Researcher: The target is a bacterial DUF4314 domain-containing protein: MGIYIKKEELEALRAEYPPGCRVELVKMDDPYREMPPGLRGVVTGIDDSGSIHVDWQNGSSLAVIFGEDHAVKIGDGEVTVGELLRRYVSHRKEFHFMTPSGYVDLTAQDAEKILAGEMKPKGHPGNPEYAVEMEVQELLGFRCKEADVRDRRGCVSALVY

The starting minibinder is: SLKEKAEELIKKLKEASEEYANSKSPESLQALNAAQKNFSELVFKNPDSFSLDFIDSLEKELLSMVSEEDKFHRAILNKFFEFIRMLLQ

Backbone model:
């Protein structure tokens, strides 16, 4: 027996996930198609069953099934580097930022140490041998629009300001 | 148009790269990094409009304008195109 969506729940879903909004997959267990956590897409609509139809970046159009699958909305606002590191450090391998103070390239372990205050980040102009230390709060305070973050193949990358 | 904007930013990128090659000043390096950032932003906001083949051709063109002995400048360009490819994948 499937999970039935209540009318109030359907109305809330439609308000939260209008066509054109961006989402990121949290969980989908499909026996025939690999749908990894972190996959992104654009909502095309919500049907009367509460399934969220999405054009996924891998070419899939599998729907997010109410009560079985889970996706979250990628907001229209800004996000800081600090928020990105905290959100993804346990789930992604690398972080690559182009910042006003140069390129900052981090492994997940580097990001953990930076967040813990155990390591200062470094920025460089395109050659890591010429990297210069920056304060942790300088790095963590750079920002971009959340929709402008690239999250692919275990790597999070963004051009930040 | 997107094509016209891309051509404008590529022209500025080439000019900044040549100026850095000639002067090696901190100001010219800053200008090169700014041109790289502006182009990266265009690519980021329009990822379906830039093929990897296009990026490969641009990379070859820009590297051909820089002496093989100028390892620092070539490293800056190599990192730039590495970053561009991250934005496109």

Modeller: All structures and outcomes here are computed predictions of the interface, not measurements.

Researcher: What does K37S do? In helix 2, binder Lys37 lies against target Met98, Leu159 and Tyr161 and hydrogen-bonds to the Val160 backbone.

Modeller: The swap is predicted to be harmless, and the starting design remains the current lead. Serine only grazes target Met98 and Leu159, which suggests that lysine's contacts bring little net benefit.

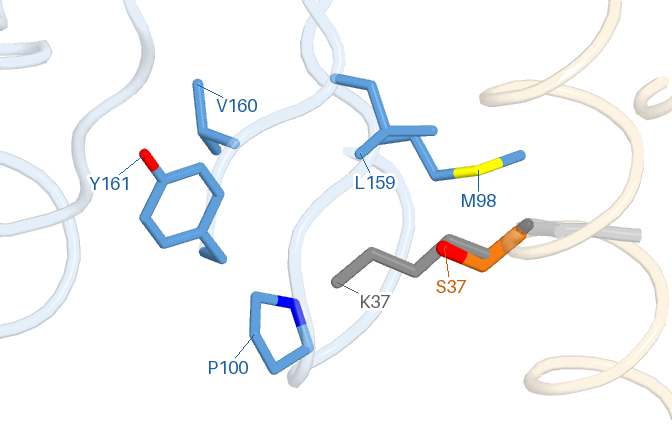
K37S, with the old side chain gray, the new one orange, and target residues including Met98, Leu159 and Tyr161 blue. Here and below, any dashes link polar atoms that lie close in one sampled model; some don't hold up in repeat predictions, and the text doesn't count them.

Researcher: And K79Q? Binder Lys79, in helix 4, touches target Tyr103, His124 and Gly126 and forms a salt bridge with Asp105.

Modeller: Predicted affinity decreases sharply, so lysine stays. The variant has no reliable placement on the target. Glutamine lacks the charge for a salt bridge, but without dependable contacts the cause is uncertain.

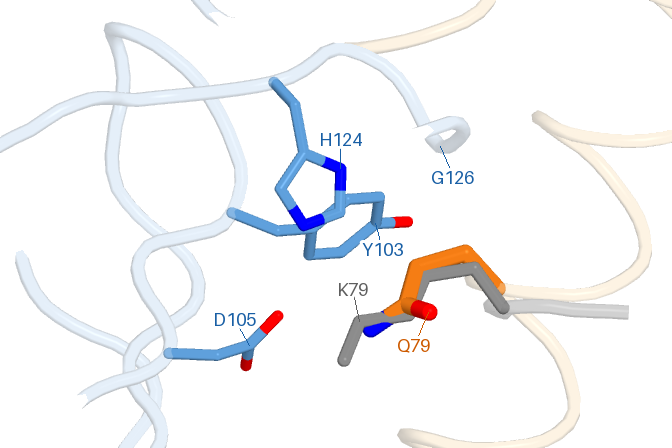
K79Q beside target Tyr103, Asp105, His124 and Gly126.

Researcher: What about F72Y, where binder Phe72 in helix 4 rests against target Asn127 and Tyr130?

Modeller: It comes out level in the prediction and is not kept. Tyrosine meets the same target loop residues, so its added hydroxyl seems to fit without contributing much.

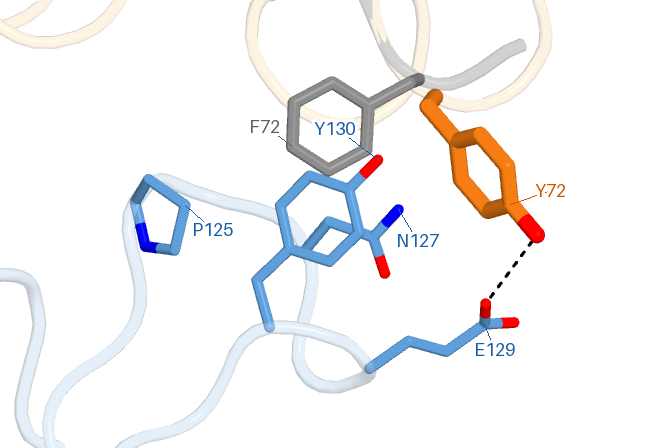
F72Y near target Pro125, Asn127 and Tyr130.

Researcher: Binder Ser40, in helix 2, contacts target Met98 and Leu159. How does S40A fare?

Modeller: It is predicted to be helpful and becomes the current lead. Alanine sits against target Met98, which binder Phe80 now also touches. A methyl group probably suits this nonpolar strand surface better than a hydroxyl, which is costly to bury without a partner.

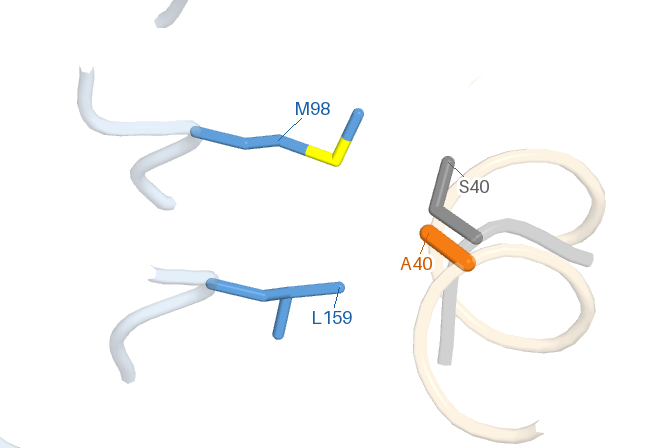
S40A next to target Met98 and Leu159.

Researcher: With that alanine in place, what does F83G do? Binder Phe83, in helix 4, covers target His96, Phe97, Met98 and Tyr103.

Modeller: The swap is predicted to be very damaging, and phenylalanine is retained. No trustworthy bound arrangement emerges. Removing the ring likely strips away a central piece of packing across the target's strands.

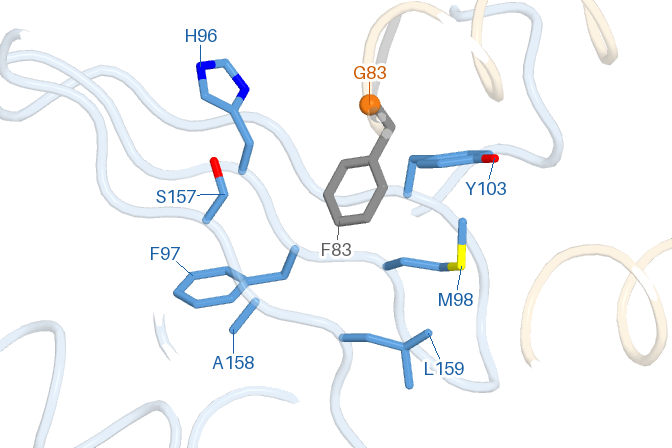
F83G laid onto the earlier design's pose, with target His96, Phe97, Met98 and Tyr103.

Researcher: What about K79N, again replacing the binder lysine that meets target Tyr103, His124, Gly126 and Asp105?

Modeller: It is predicted to be tolerated, though the current lead is unchanged. Asparagine keeps only target Gly126, while binder Phe44 trades target Ala158 for Val149. The salt bridge thus appears dispensable here, and the contacts don't explain why asparagine and glutamine fare so differently.

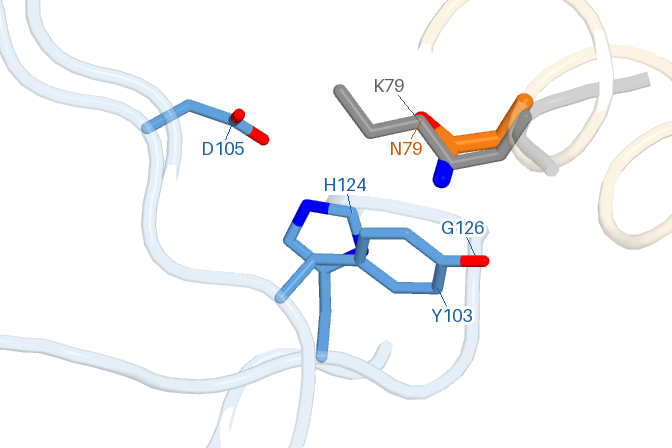
K79N with target Tyr103, Asp105, His124 and Gly126.

Researcher: Binder Phe80, in helix 4, leans on target Met98. What happens with F80G?

Modeller: The variant comes out ahead in the prediction, so the current lead now carries S40A and F80G. Glycine just brushes target Tyr103. Elsewhere, binder Leu29 gains contact with target Pro125, binder Asn33 hydrogen-bonds to that proline's backbone, and binder Phe83 reaches target Leu159. Binder Phe44 loses its backbone hydrogen bond to target Arg150 and its contact with Ala158. Removing the bulky ring may let the helices settle more comfortably.

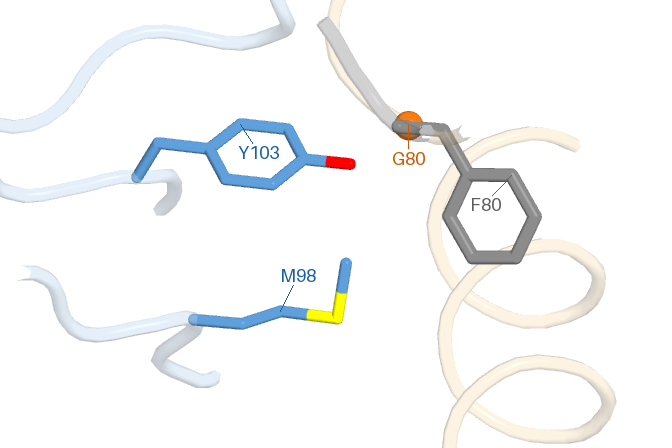
F80G near target Met98 and Tyr103.

Researcher: And L88K? Binder Leu88, in helix 4, makes only glancing contact with target Arg150.

Modeller: The predicted effect is neutral, and leucine stays. Lysine finds no consistent partner on the target, so this position probably matters little to the interface.

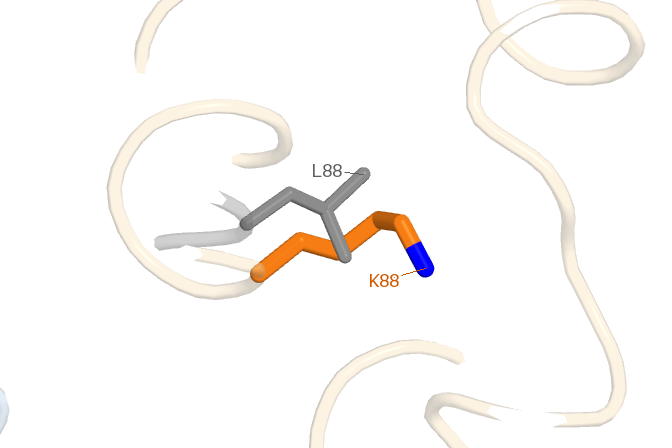
L88K, with no target residue close enough to be drawn.

Researcher: How does K79L compare? Binder Lys79 still touches target Tyr103, His124 and Gly126 and pairs with Asp105.

Modeller: It comes out far behind in the prediction and is dropped. Leucine keeps target His124 and Gly126 but loses Tyr103 and Asp105. Also gone are binder Asn33's hydrogen bond to target Pro125 and binder Lys45's salt bridge with target Asp148. A branched, greasy side chain may fit this partly polar site poorly, although polarity alone cannot be the rule, given the glutamine result.

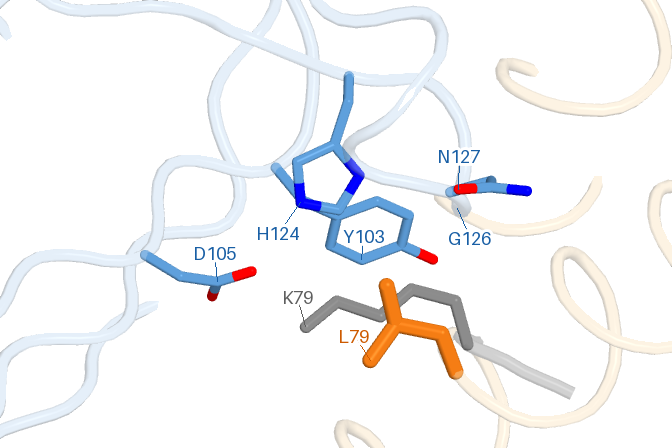
K79L among target Tyr103, Asp105, His124 and Gly126.

Researcher: What about F83D? Binder Phe83 now spans target His96, Phe97, Met98, Tyr103 and Leu159.

Modeller: The predicted effect is strongly negative, so the ring stays. This variant cannot be positioned with confidence. As with glycine, the aromatic packing is presumably lost, and aspartate would also bring a charge onto a largely nonpolar patch.

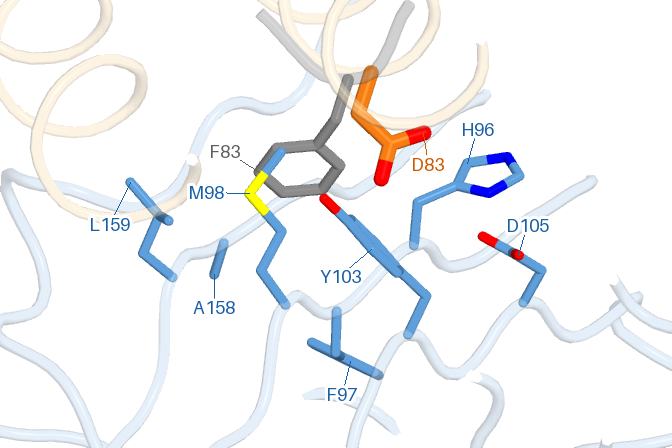
F83D with target His96, Phe97, Met98, Tyr103 and Leu159.

Researcher: Binder Lys37 still contacts target Met98, Leu159, Tyr161 and the Val160 backbone. What does K37I do?

Modeller: It is predicted to be very harmful and is not adopted. Isoleucine touches only target Met98. Lost contacts alone don't explain this, since serine is tolerated in the starting design. Perhaps isoleucine's branching near the backbone puts bulk where it fits badly.

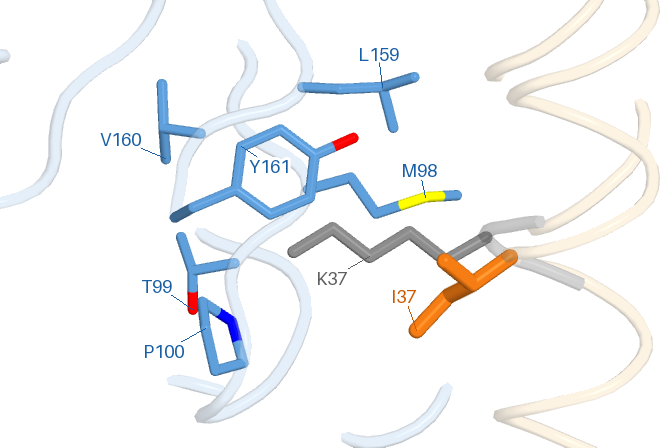
K37I beside target Met98, Leu159, Val160 and Tyr161.

Researcher: And K37F, replacing the same lysine with the same contacts?

Modeller: Predicted affinity increases greatly, and K37F joins S40A and F80G in the current lead. The ring nestles against target Met98, Thr99, Pro100, Leu159 and Tyr161. Binder Gln30 also gains hydrogen bonds to the target's Pro100 backbone and to Ser101, which it lies against. A flat aromatic ring likely fills this mostly nonpolar surface in a way that serine, isoleucine and lysine cannot.

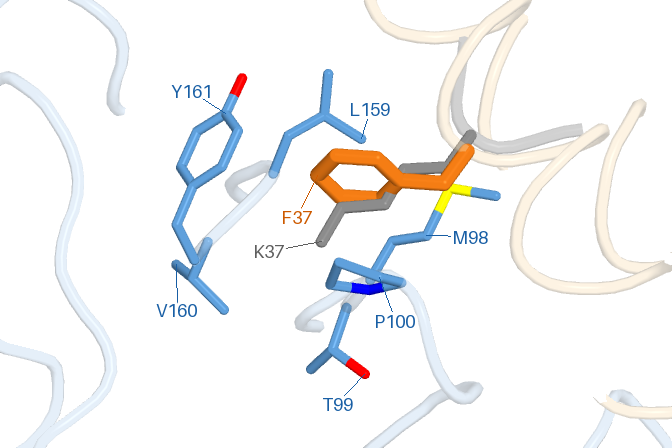
K37F with target Met98, Thr99, Pro100, Leu159 and Tyr161.

Researcher: Binder Phe44, in helix 2, lies against target Asp148, Arg150 and Leu159. How does F44A do?

Modeller: It is predicted to be tolerated, leaving the current lead as it is. Alanine gives up that packing but makes a backbone hydrogen bond to target Arg150. The ring apparently adds little, or the bond offsets its loss.

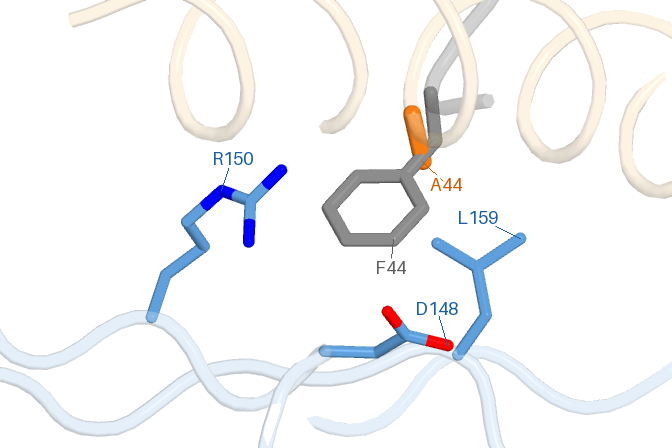
F44A near target Asp148, Arg150 and Leu159.

Researcher: What about F72D? Binder Phe72 now touches target Pro125, Asn127 and Tyr130.

Modeller: Predicted affinity is about the same, and the swap is not carried forward. Aspartate hydrogen-bonds to target Asn127 and still meets Tyr130. With tyrosine also tolerated, this loop seems to accept quite different chemistries.

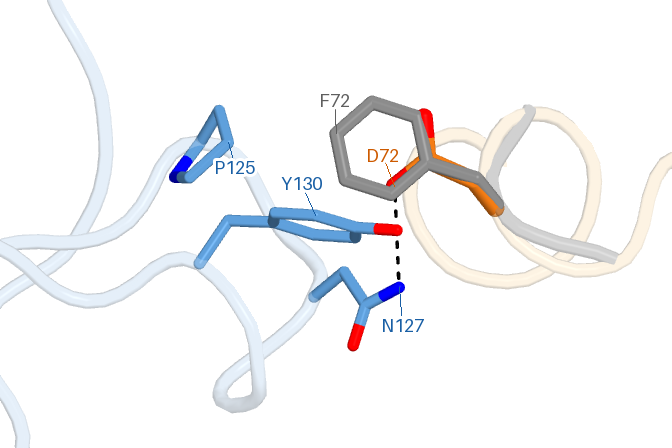
F72D beside target Pro125, Asn127 and Tyr130.

Researcher: And A75R, where binder Ala75 in helix 4 contacts target Asn127?

Modeller: It is predicted to be harmless, and alanine stays. Arginine still meets target Asn127. Binder Gln30 loses its hydrogen bond to target Ser101, and binder Phe72 and Lys79 lose touch with target Pro125 and His124, respectively. That suggests some give along these loops.

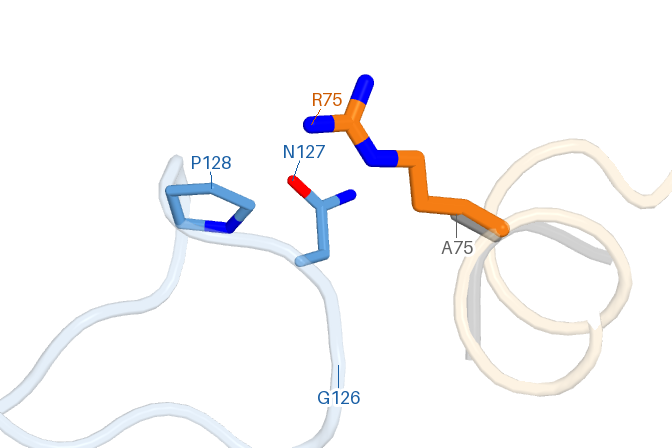
A75R near target Gly126, Asn127 and Pro128.

Researcher: Which design ranks best overall?

Modeller: The one with S40A, F80G and K37F, which comes out far ahead of the start and has a confidently predicted interface. Its sequence is: SLKEKAEELIKKLKEASEEYANSKSPESLQALNAAQFNFAELVFKNPDSFSLDFIDSLEKELLSMVSEEDKFHRAILNKGFEFIRMLLQ

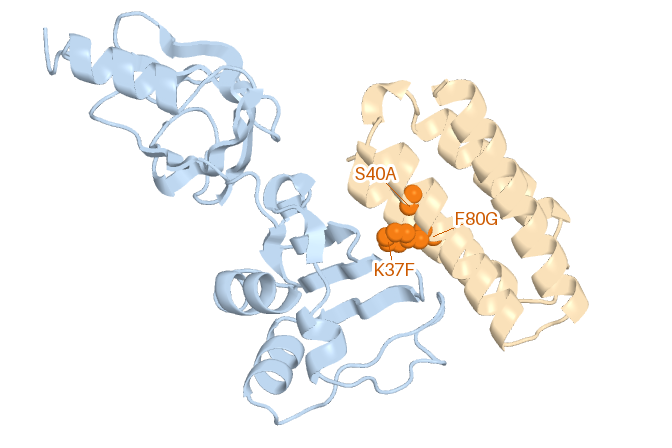
The whole final complex, with the target pale blue, the binder pale orange, and side chains that differ from the start as orange spheres.

Researcher: So what does this target want from a binder?

Modeller: The predictions favor phenylalanines at binder positions 37 and 83, covering the target's strand surface around Met98 and Leu159 from helices 2 and 4. Beside them they favor small residues, alanine at 40 and glycine at 80, whose backbone hydrogen-bonds to target Tyr103 in the final model. At binder position 79, lysine pairs with target Asp105, and asparagine is the only tolerated replacement among those tried.

Binder Gln30 and Asn33 add hydrogen bonds to the target's loops, though no swap tests them directly. Binder positions 44, 72, 75 and 88 look permissive. The predictions argue against glycine or aspartate at 83, isoleucine at 37, and glutamine or leucine at 79.